A tryptophan sits on a helix of our target, a bacterial GCN5-related N-acetyltransferase, with a leucine beside it and two tyrosines farther along. These residues form part of the site for an 81-residue helical minibinder.

Target sequence: MNIRTIRACELWQRTGAYYVRIQGMSKQHGITLRQEFDEHDTPDTDYILLTDDDFPVATCRFYPLSEDSAMIGRVVVLPEYRGKGLGRIVMDEAEKWLSEKGFSSAVIEARDVCVGFYRKLGYNITDDTPVYGGTFTCIRMEKELNKLN

Starting binder: MEKLSEEEENEVTIEVFEDIFKGVEGFFSSPKGKNASPEKRERVQDYLVKRAEKKMDEEGVSPDNKDELLKIFEIDRPHKN

Modelled complex:
């Protein structure tokens, strides 16, 4: 296994991120393309891509919520690659990139079963009111980022 | 008028995304692709997206889903880093 972490700046890299999302999400509940790709998938959205020997295996996206905070979402690891620390690698790179861009906090909406994972990464629940996003209910969690000067 | 079910459209969508990716991966991993300019890589992907559009038309995917696919791949980025 030869994992590379890529900030998806080229079109083919973004295509890899799209592939991972479709493969990871559609196997769960038959999610439609319109449900999977929403208003936050824009030309200005940033994506992290992990590849194994050029094959895409994990991704996330992020977009600004304010001048100081950003949402990290669509965190997907292909089933065959789960349990190998790739979700941590994806989140670590996204957080590093956000800090480089000057954001002071990262926001996620975690499925209940994933709350433990995000807590280990330093995220805390900030609103325990469930957020309904189609197939899943989620809980908002946030983490303070160290700015790079 | 007979329409694909939501599940059937998802299956075609997975196929066309996989077709695009396999084409891009095959080109990128080849000696020609590894030495190709960013512009050439974009042209290869544009070709593969057009091929996927044709497949969606042939399979009877709704115009709305086809338009969404095209938006995902054909939107120019005003700010590239």
């Amino acid at each position: 296994m030869n994992i590379r972490t890529i900030r998806a700046c080229e079109l083919w890299q973004r295509t890899g991120a799209y592939y991972v999302r479709i493969q990871g999400m559609s196997k769960q509940h038959g999610i439609t393309l319109r449900q999977e790709f929403d208003e936050h998938d824009t030309p200005d959205t940033d994506y992290i891509l992990l590849t194994d020997d050029d094959f895409p295996v994990a991704t996330c996206r992020f977009y600004p919520l304010s001048e100081d905070s950003a949402m990290i979402g669509r965190v997907v690891v292909l089933p065959e690659y789960r349990g190998k620390g790739l979700g941590r690698i994806v989140m670590d790179e996204a957080e590093k990139w956000l800090s480089e861009k000057g954001f002071s906090s990262a926001v996620i909406e975690a499925r209940d079963v994933c709350v433990g994972f995000y807590r280990k990464l330093g995220y805390n629940i900030t609103d325990d009111t469930p957020v309904y996003g189609g197939t899943f209910t989620c809980i908002r969690m946030e983490k303070e980022l160290n700015k790079l000067n | 008028m007979e329409k694909l079910s939501e599940e059937e459209e998802n299956e075609v969508t997975i196929e066309v995304f996989e077709d695009i990716f396999k084409g891009v991966e095959g080109f990128f991993s080849s000696p020609k692709g590894k030495n190709a300019s960013p512009e050439k890589r974009e042209r290869v992907q544009d070709y593969l997206v057009k091929r996927a559009e044709k497949k969606m038309d042939e399979e009877g995917v709704s115009p709305d889903n086809k338009d969404e696919l095209l938006k995902i791949f054909e939107i120019d980025r005003p700010h590239k880093n």

Every structure here is computed rather than measured, and so is every change in binding, which reflects how a structure prediction model rates the interface. Each mutant is built on the best design so far, the baseline, and compared with it. Mutations are always in the binder, and target residues are marked as such.

If the binder carried T13→L/E68→F, would it bind more strongly? Yes, it is predicted to. On helix 4, E68 only grazes target L33, whereas F68 rests against target L33, R34 and F37. On helix 1, L13 makes less contact with target L33 than threonine did, while the binder's N10 and I14 pick up contacts there. An aromatic ring plausibly suits this largely nonpolar patch better than a carboxylate, but the two mutations arrive together and neither can take sole credit. Both enter the baseline.

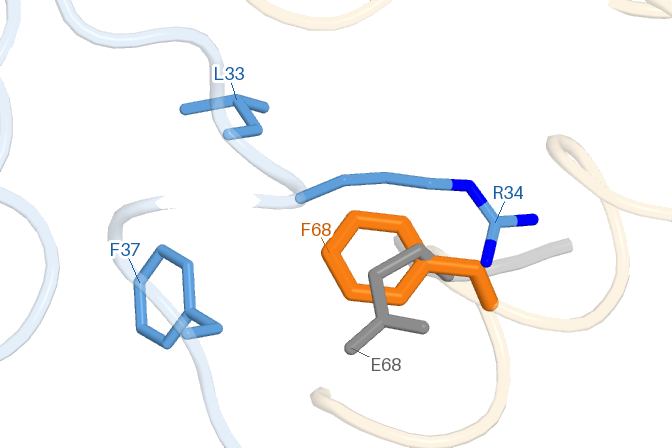
E68→F beside target L33, R34 and F37, with the old side chain in gray, the new one in orange and target residues in blue. Each close-up shows one of several predicted models, with close polar atoms joined by dashes; the text follows the consensus of the predictions, so the two can differ.

How does F17→S compare with the baseline? It probably matches it in predicted binding. F17, on helix 1, lies against target T15, Y18, Y19 and I22, while the small serine just brushes target I22 and L33. The contacts don't explain why losing so much packing costs so little. The baseline keeps F17.

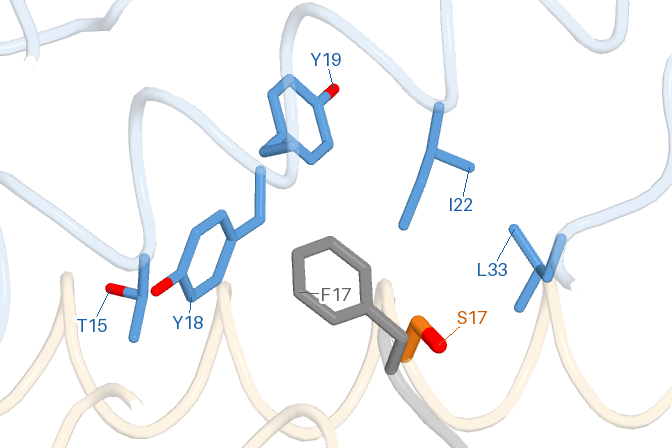
F17→S with target T15, Y18, Y19, I22 and L33.

Would switching to the D64→Q mutant improve our binder? No, the model sees a lateral move. This helix 4 residue hydrogen-bonds to target R34 through its backbone, which either amino acid can do. D64 stays.

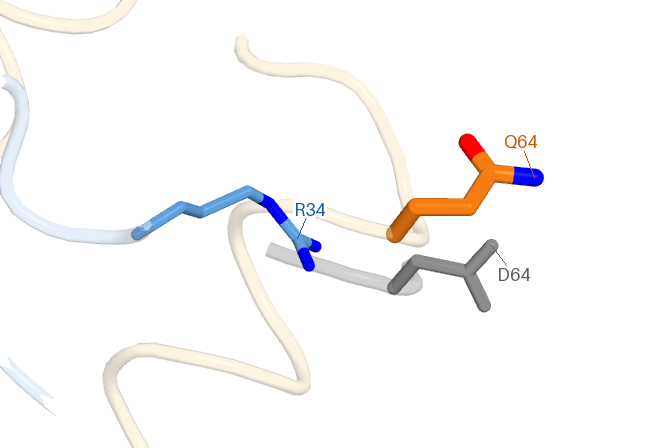
D64→Q next to target R34.

Were the binder to carry D76→L, how would it fare? Likely better, according to the prediction. The aspartate on helix 4 hardly reaches target L11 and R14. Leucine settles against target R14, T15 and Y18, and the backbones of binder residues 75 and 76 both hydrogen-bond to that arginine. Covering the tyrosine ring and the arginine's carbon stem may outweigh the losses elsewhere, which include a salt bridge from binder K34 to target D54. L76 is carried forward.

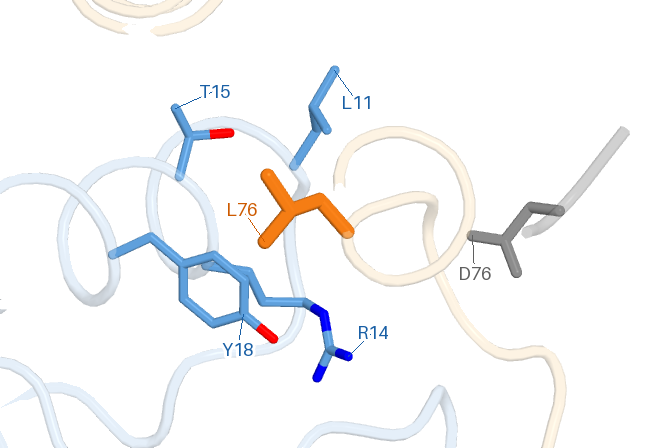
D76→L with target L11, R14, T15 and Y18, the old binder laid onto the new pose.

Does F21→T improve or worsen binding? It worsens predicted binding by a wide margin. From helix 1, F21 spans T15, G16 and Y19 on a target helix and F55 and P56 on a target strand. Threonine keeps only the tyrosine contact, and is presumably too short to bridge the two surfaces. F21 remains.

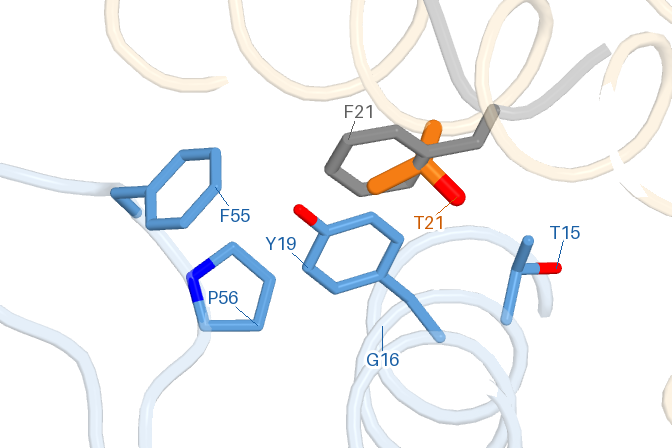
F21→T among target T15, G16, Y19, F55 and P56.

Gain, loss or no change from Q45→F? A predicted gain. Both side chains reach from helix 3 to target L11, and in the mutant the binder's P78 meets that leucine too, although L76 loses its backbone hydrogen bond to target R14. A nonpolar ring is probably a better neighbor for leucine than a polar amide. F45 joins the baseline.

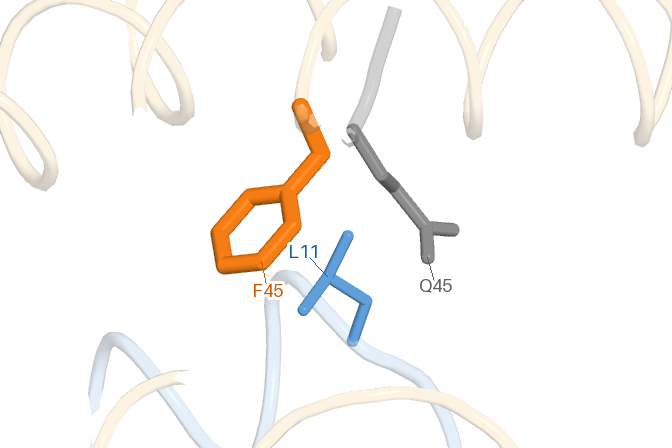
Q45→F beside target L11.

If the binder carried E18→K/F21→T, would its binding get stronger? No, it is expected to weaken sharply. On helix 1, E18 hydrogen-bonds to target Q23, while K18 leans on target I22 instead. T21 touches target T15 and Y19 but gives up target G16, F55 and P56. Since F21→T alone is very costly, it could account for the drop, leaving the lysine's share unknown. Neither is kept.

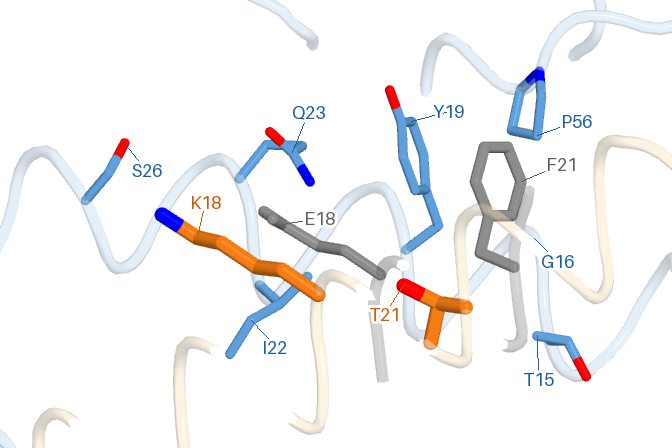
E18→K/F21→T with target T15, G16, Y19, I22, Q23, S26 and P56.

How does F17→M/F28→W measure up against the baseline? The prediction is that it underperforms. Of F17's partners, methionine retains only target I22, and the binder's I14 loses its contact with that residue. Farther along helix 1, W28 meets target L11 and W12 just as F28 does. It is tempting to blame the methionine, but serine sheds packing there without penalty, so the bulkier W28 may matter too. Both mutations are dropped.

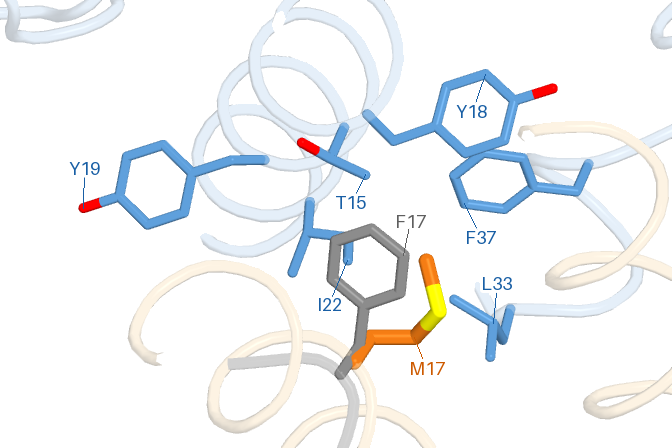
F17→M with target T15, Y18, Y19, I22, L33 and F37.

Would trading the baseline for the I75→K mutant help? No, it is a sideways step in the model. I75, on helix 4, rests on the target loop at T42 and P43. Lysine instead lies along target D41 and hydrogen-bonds to the backbone of target D38 and D41. Polar contacts seem to replace packing at about equal value, and I75 stays.

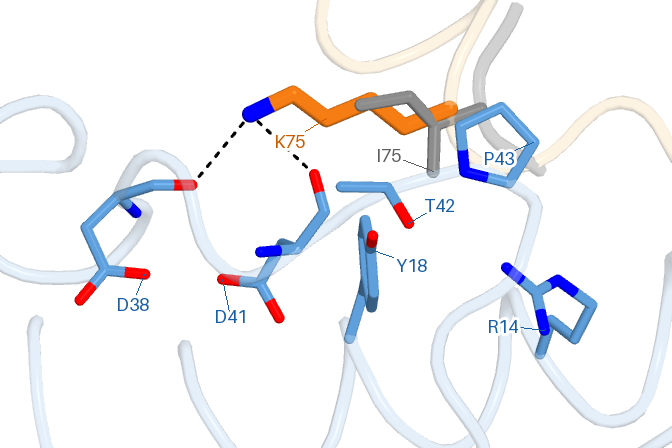
I75→K with target R14, Y18, D38, D41, T42 and P43.

How would the binder fare with F21→I? Likely far worse, as modelled. Isoleucine reaches T15, Y18 and Y19 on the target helix but loses target G16, F55 and P56, and the binder's F17 changes partners as well. Being hydrophobic is apparently not enough: this spot seems to need the length and flat face of the ring. The baseline holds.

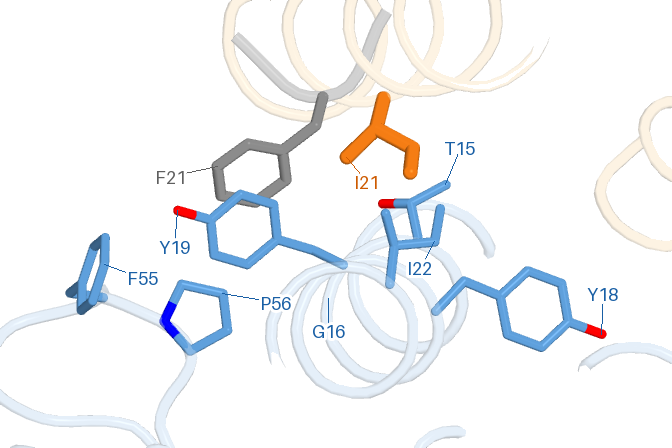
F21→I among target T15, G16, Y18, Y19, I22, F55 and P56.

Does F17→W help or hurt binding? It hurts predicted binding badly. Tryptophan keeps target Y18 and I22 and adds target F37, but leaves target T15 and Y19. Nearby, I14 loses target I22, and E18 loses its hydrogen bond to target Q23. Given that serine is tolerated, the likelier problem is excess bulk disturbing the neighbors on helix 1. F17 is retained.

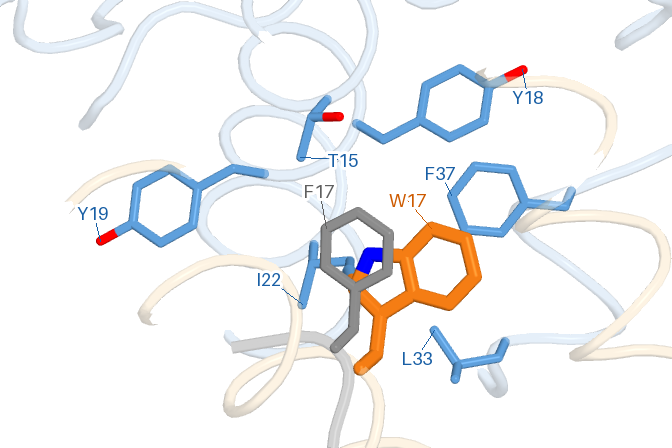
F17→W with target T15, Y18, Y19, I22, L33 and F37.

Is N65→Y a gain, a loss or neither? Neither, by the model's estimate. On helix 4, a hydrogen bond to target R34 gives way to ring packing against the same arginine. D64 loses its backbone bond to that residue while L76 regains one to target R14, so the exchanges may simply cancel. N65 stays.

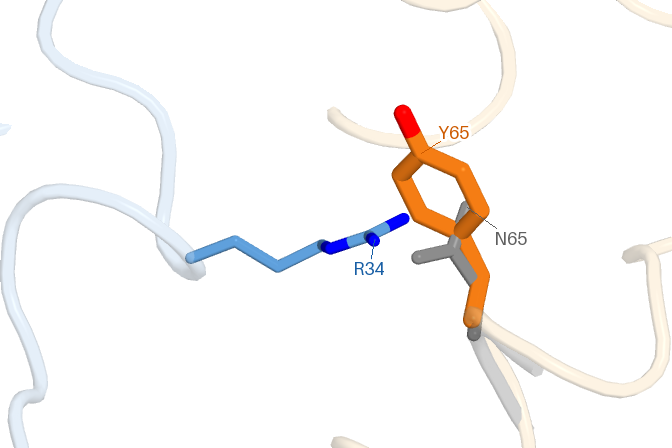
N65→Y next to target R34.

With E25→H, would the binder hold the target more tightly? Yes, that is the prediction. E25, on helix 1, sits at the edge of contact with target D54, while histidine lies against target F55. The mutation both removes a negative charge near an aspartate and offers a ring to an aromatic neighbor, and either could help. H25 becomes part of the baseline.

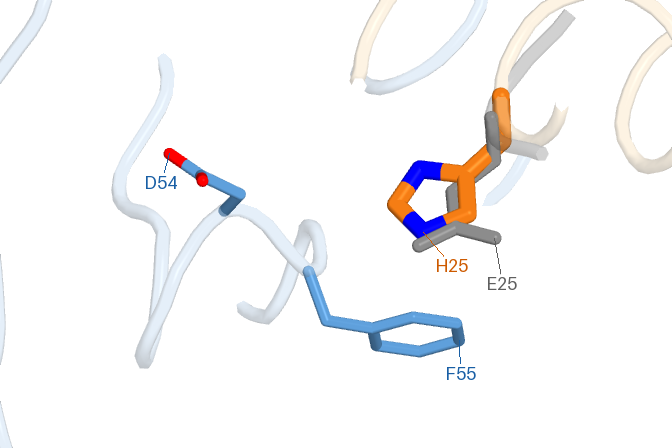
E25→H with target D54 and F55.

Where does L69→V stand relative to the baseline? Probably below it in computed binding. Both side chains on helix 4 only skim target L33, so the direct contacts explain little. The binder's F17 does lose target T15 and Y19, hinting that the leucine helps position its neighbors. L69 is kept.

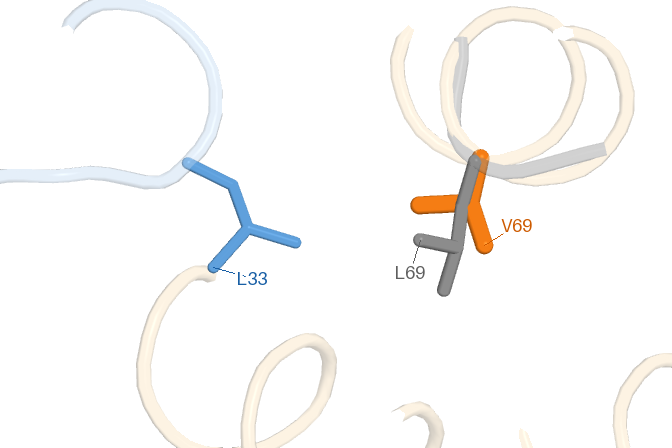
L69→V near target L33.

Would the E18→K/L69→I mutant be an upgrade? No, it is a predicted setback. In this baseline E18 has both a hydrogen bond to target Q23 and a salt bridge to target K27. Lysine keeps the first but loses the second, and may repel the target lysine. I69, like leucine, scarcely meets target L33. The charge reversal is a natural suspect, but position 69 is sensitive too, so the blame can't be divided. Neither goes forward.

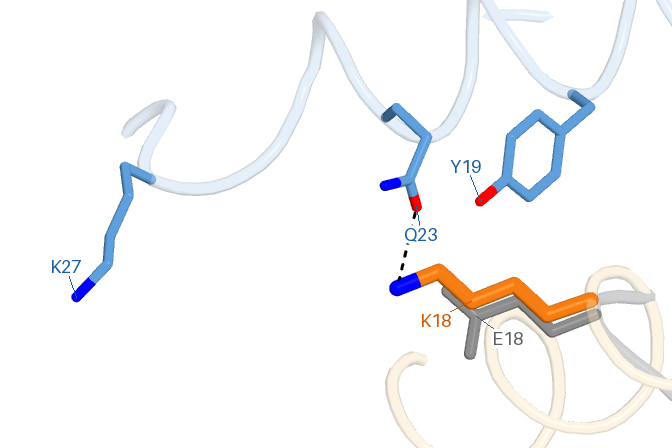
E18→K with target Y19, Q23 and K27.

Were the binder to carry V24→H, how would it do? Likely worse, the model says. V24, on helix 1, nestles against target W12 and T15. Histidine keeps both, adds target L11 and hydrogen-bonds to the tryptophan's backbone, while the binder's F28 loses target L11. The added contacts may not repay the cost of crowding a larger, polar ring into a greasy patch. V24 remains.

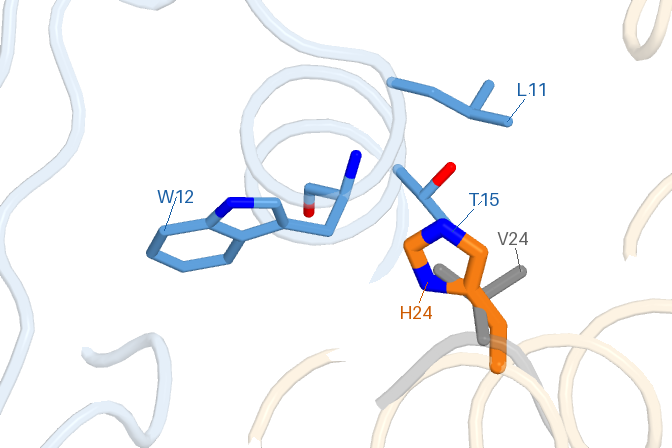
V24→H with target L11, W12 and T15.

Does K80→V strengthen or weaken binding? It strengthens predicted binding. At the end of helix 4, K80 has no consistent target contact, and valine only brushes target L11. Other contacts shift: H79 moves from target P43 to target L11, P78 gains target P43 and F68 regains target F37, while I75 loses its backbone bond to target R14. The benefit may be indirect, coming from how the end of the chain settles. V80 is adopted.

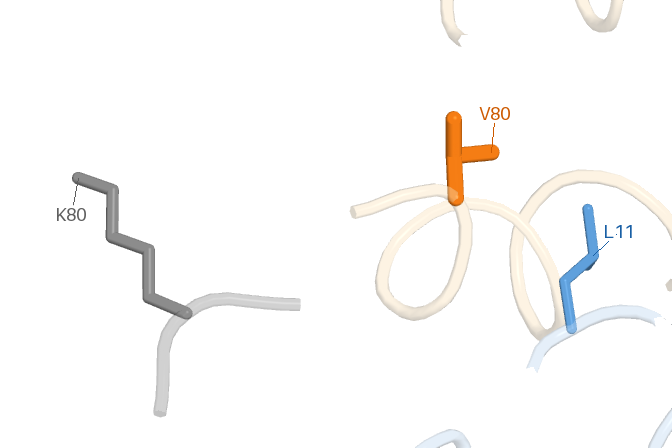
K80→V near target L11, the old binder laid onto the new pose.

Gain, loss or no change from F17→Y? No change is predicted. Tyrosine preserves the packing against target T15, Y18, Y19 and I22 and adds a hydrogen bond to the threonine's backbone. That bond may only repay the cost of stripping water from the hydroxyl. F17 stays.

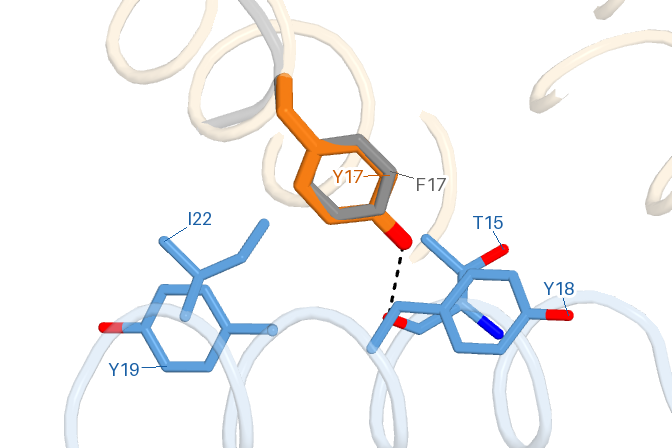
F17→Y with target T15, Y18, Y19 and I22.

If the binder carried N10→D, would binding get stronger? No, it is expected to stay about the same. These similarly shaped residues on helix 1 both touch target T32 and hydrogen-bond to the backbone of target L33, so the added charge seems to matter little. N10 is kept.

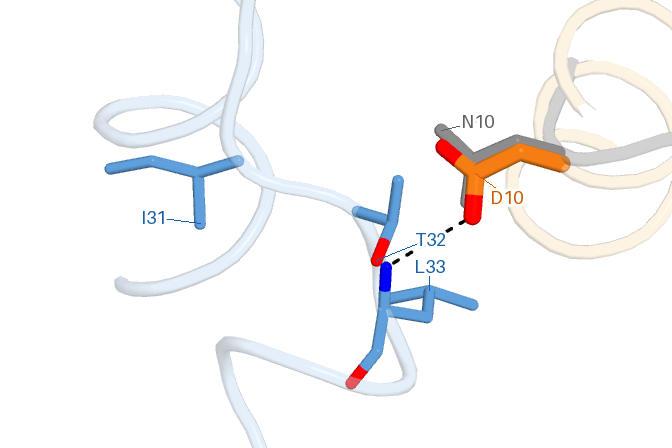
N10→D with target I31, T32 and L33.

The best design overall carries T13→L/E25→H/Q45→F/E68→F/D76→L/K80→V. Its predicted binding is far better than the starting binder's, and its interface is modelled with confidence.

Final binder: MEKLSEEEENEVLIEVFEDIFKGVHGFFSSPKGKNASPEKRERVFDYLVKRAEKKMDEEGVSPDNKDFLLKIFEILRPHVN

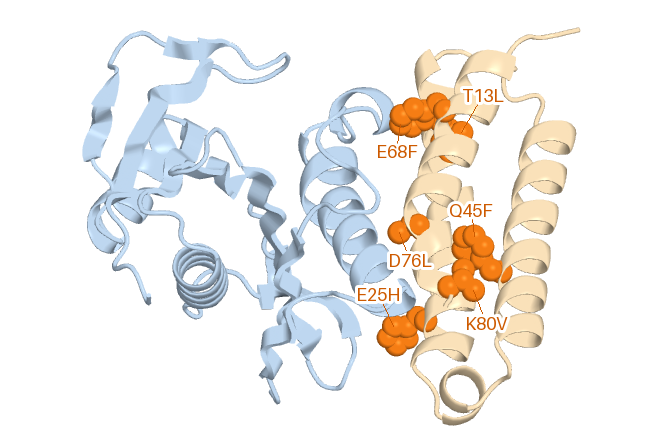
The final complex, with the target in pale blue, the binder in pale orange and side chains that differ from the start as orange spheres.

So what does this target want? On binder helix 1, the predictions favor phenylalanine at 21, bridging the target's helix and strand. Around target L11 and W12 they favor a compact valine at 24 and, from helix 3, phenylalanine at 45, with F28 sharing the patch. Histidine is preferred to glutamate at 25, and in the final model it touches target W12 and hydrogen-bonds to the backbone of target D54. E18 complements target Q23 and K27, though it is never changed alone.

On helix 4, the predictions lean nonpolar: leucine at 76 against target R14 and Y18, leucine at 69 and valine at 80. Phenylalanine at 68, favored together with leucine at 13, covers target L33, R34 and F37. Binder positions 10, 64, 65 and 75 each tolerate the alternative tried, and 17 accepts serine or tyrosine. The predictions argue against histidine at 24 and valine at 69, and most strongly against tryptophan at 17 or a short, branched side chain at 21.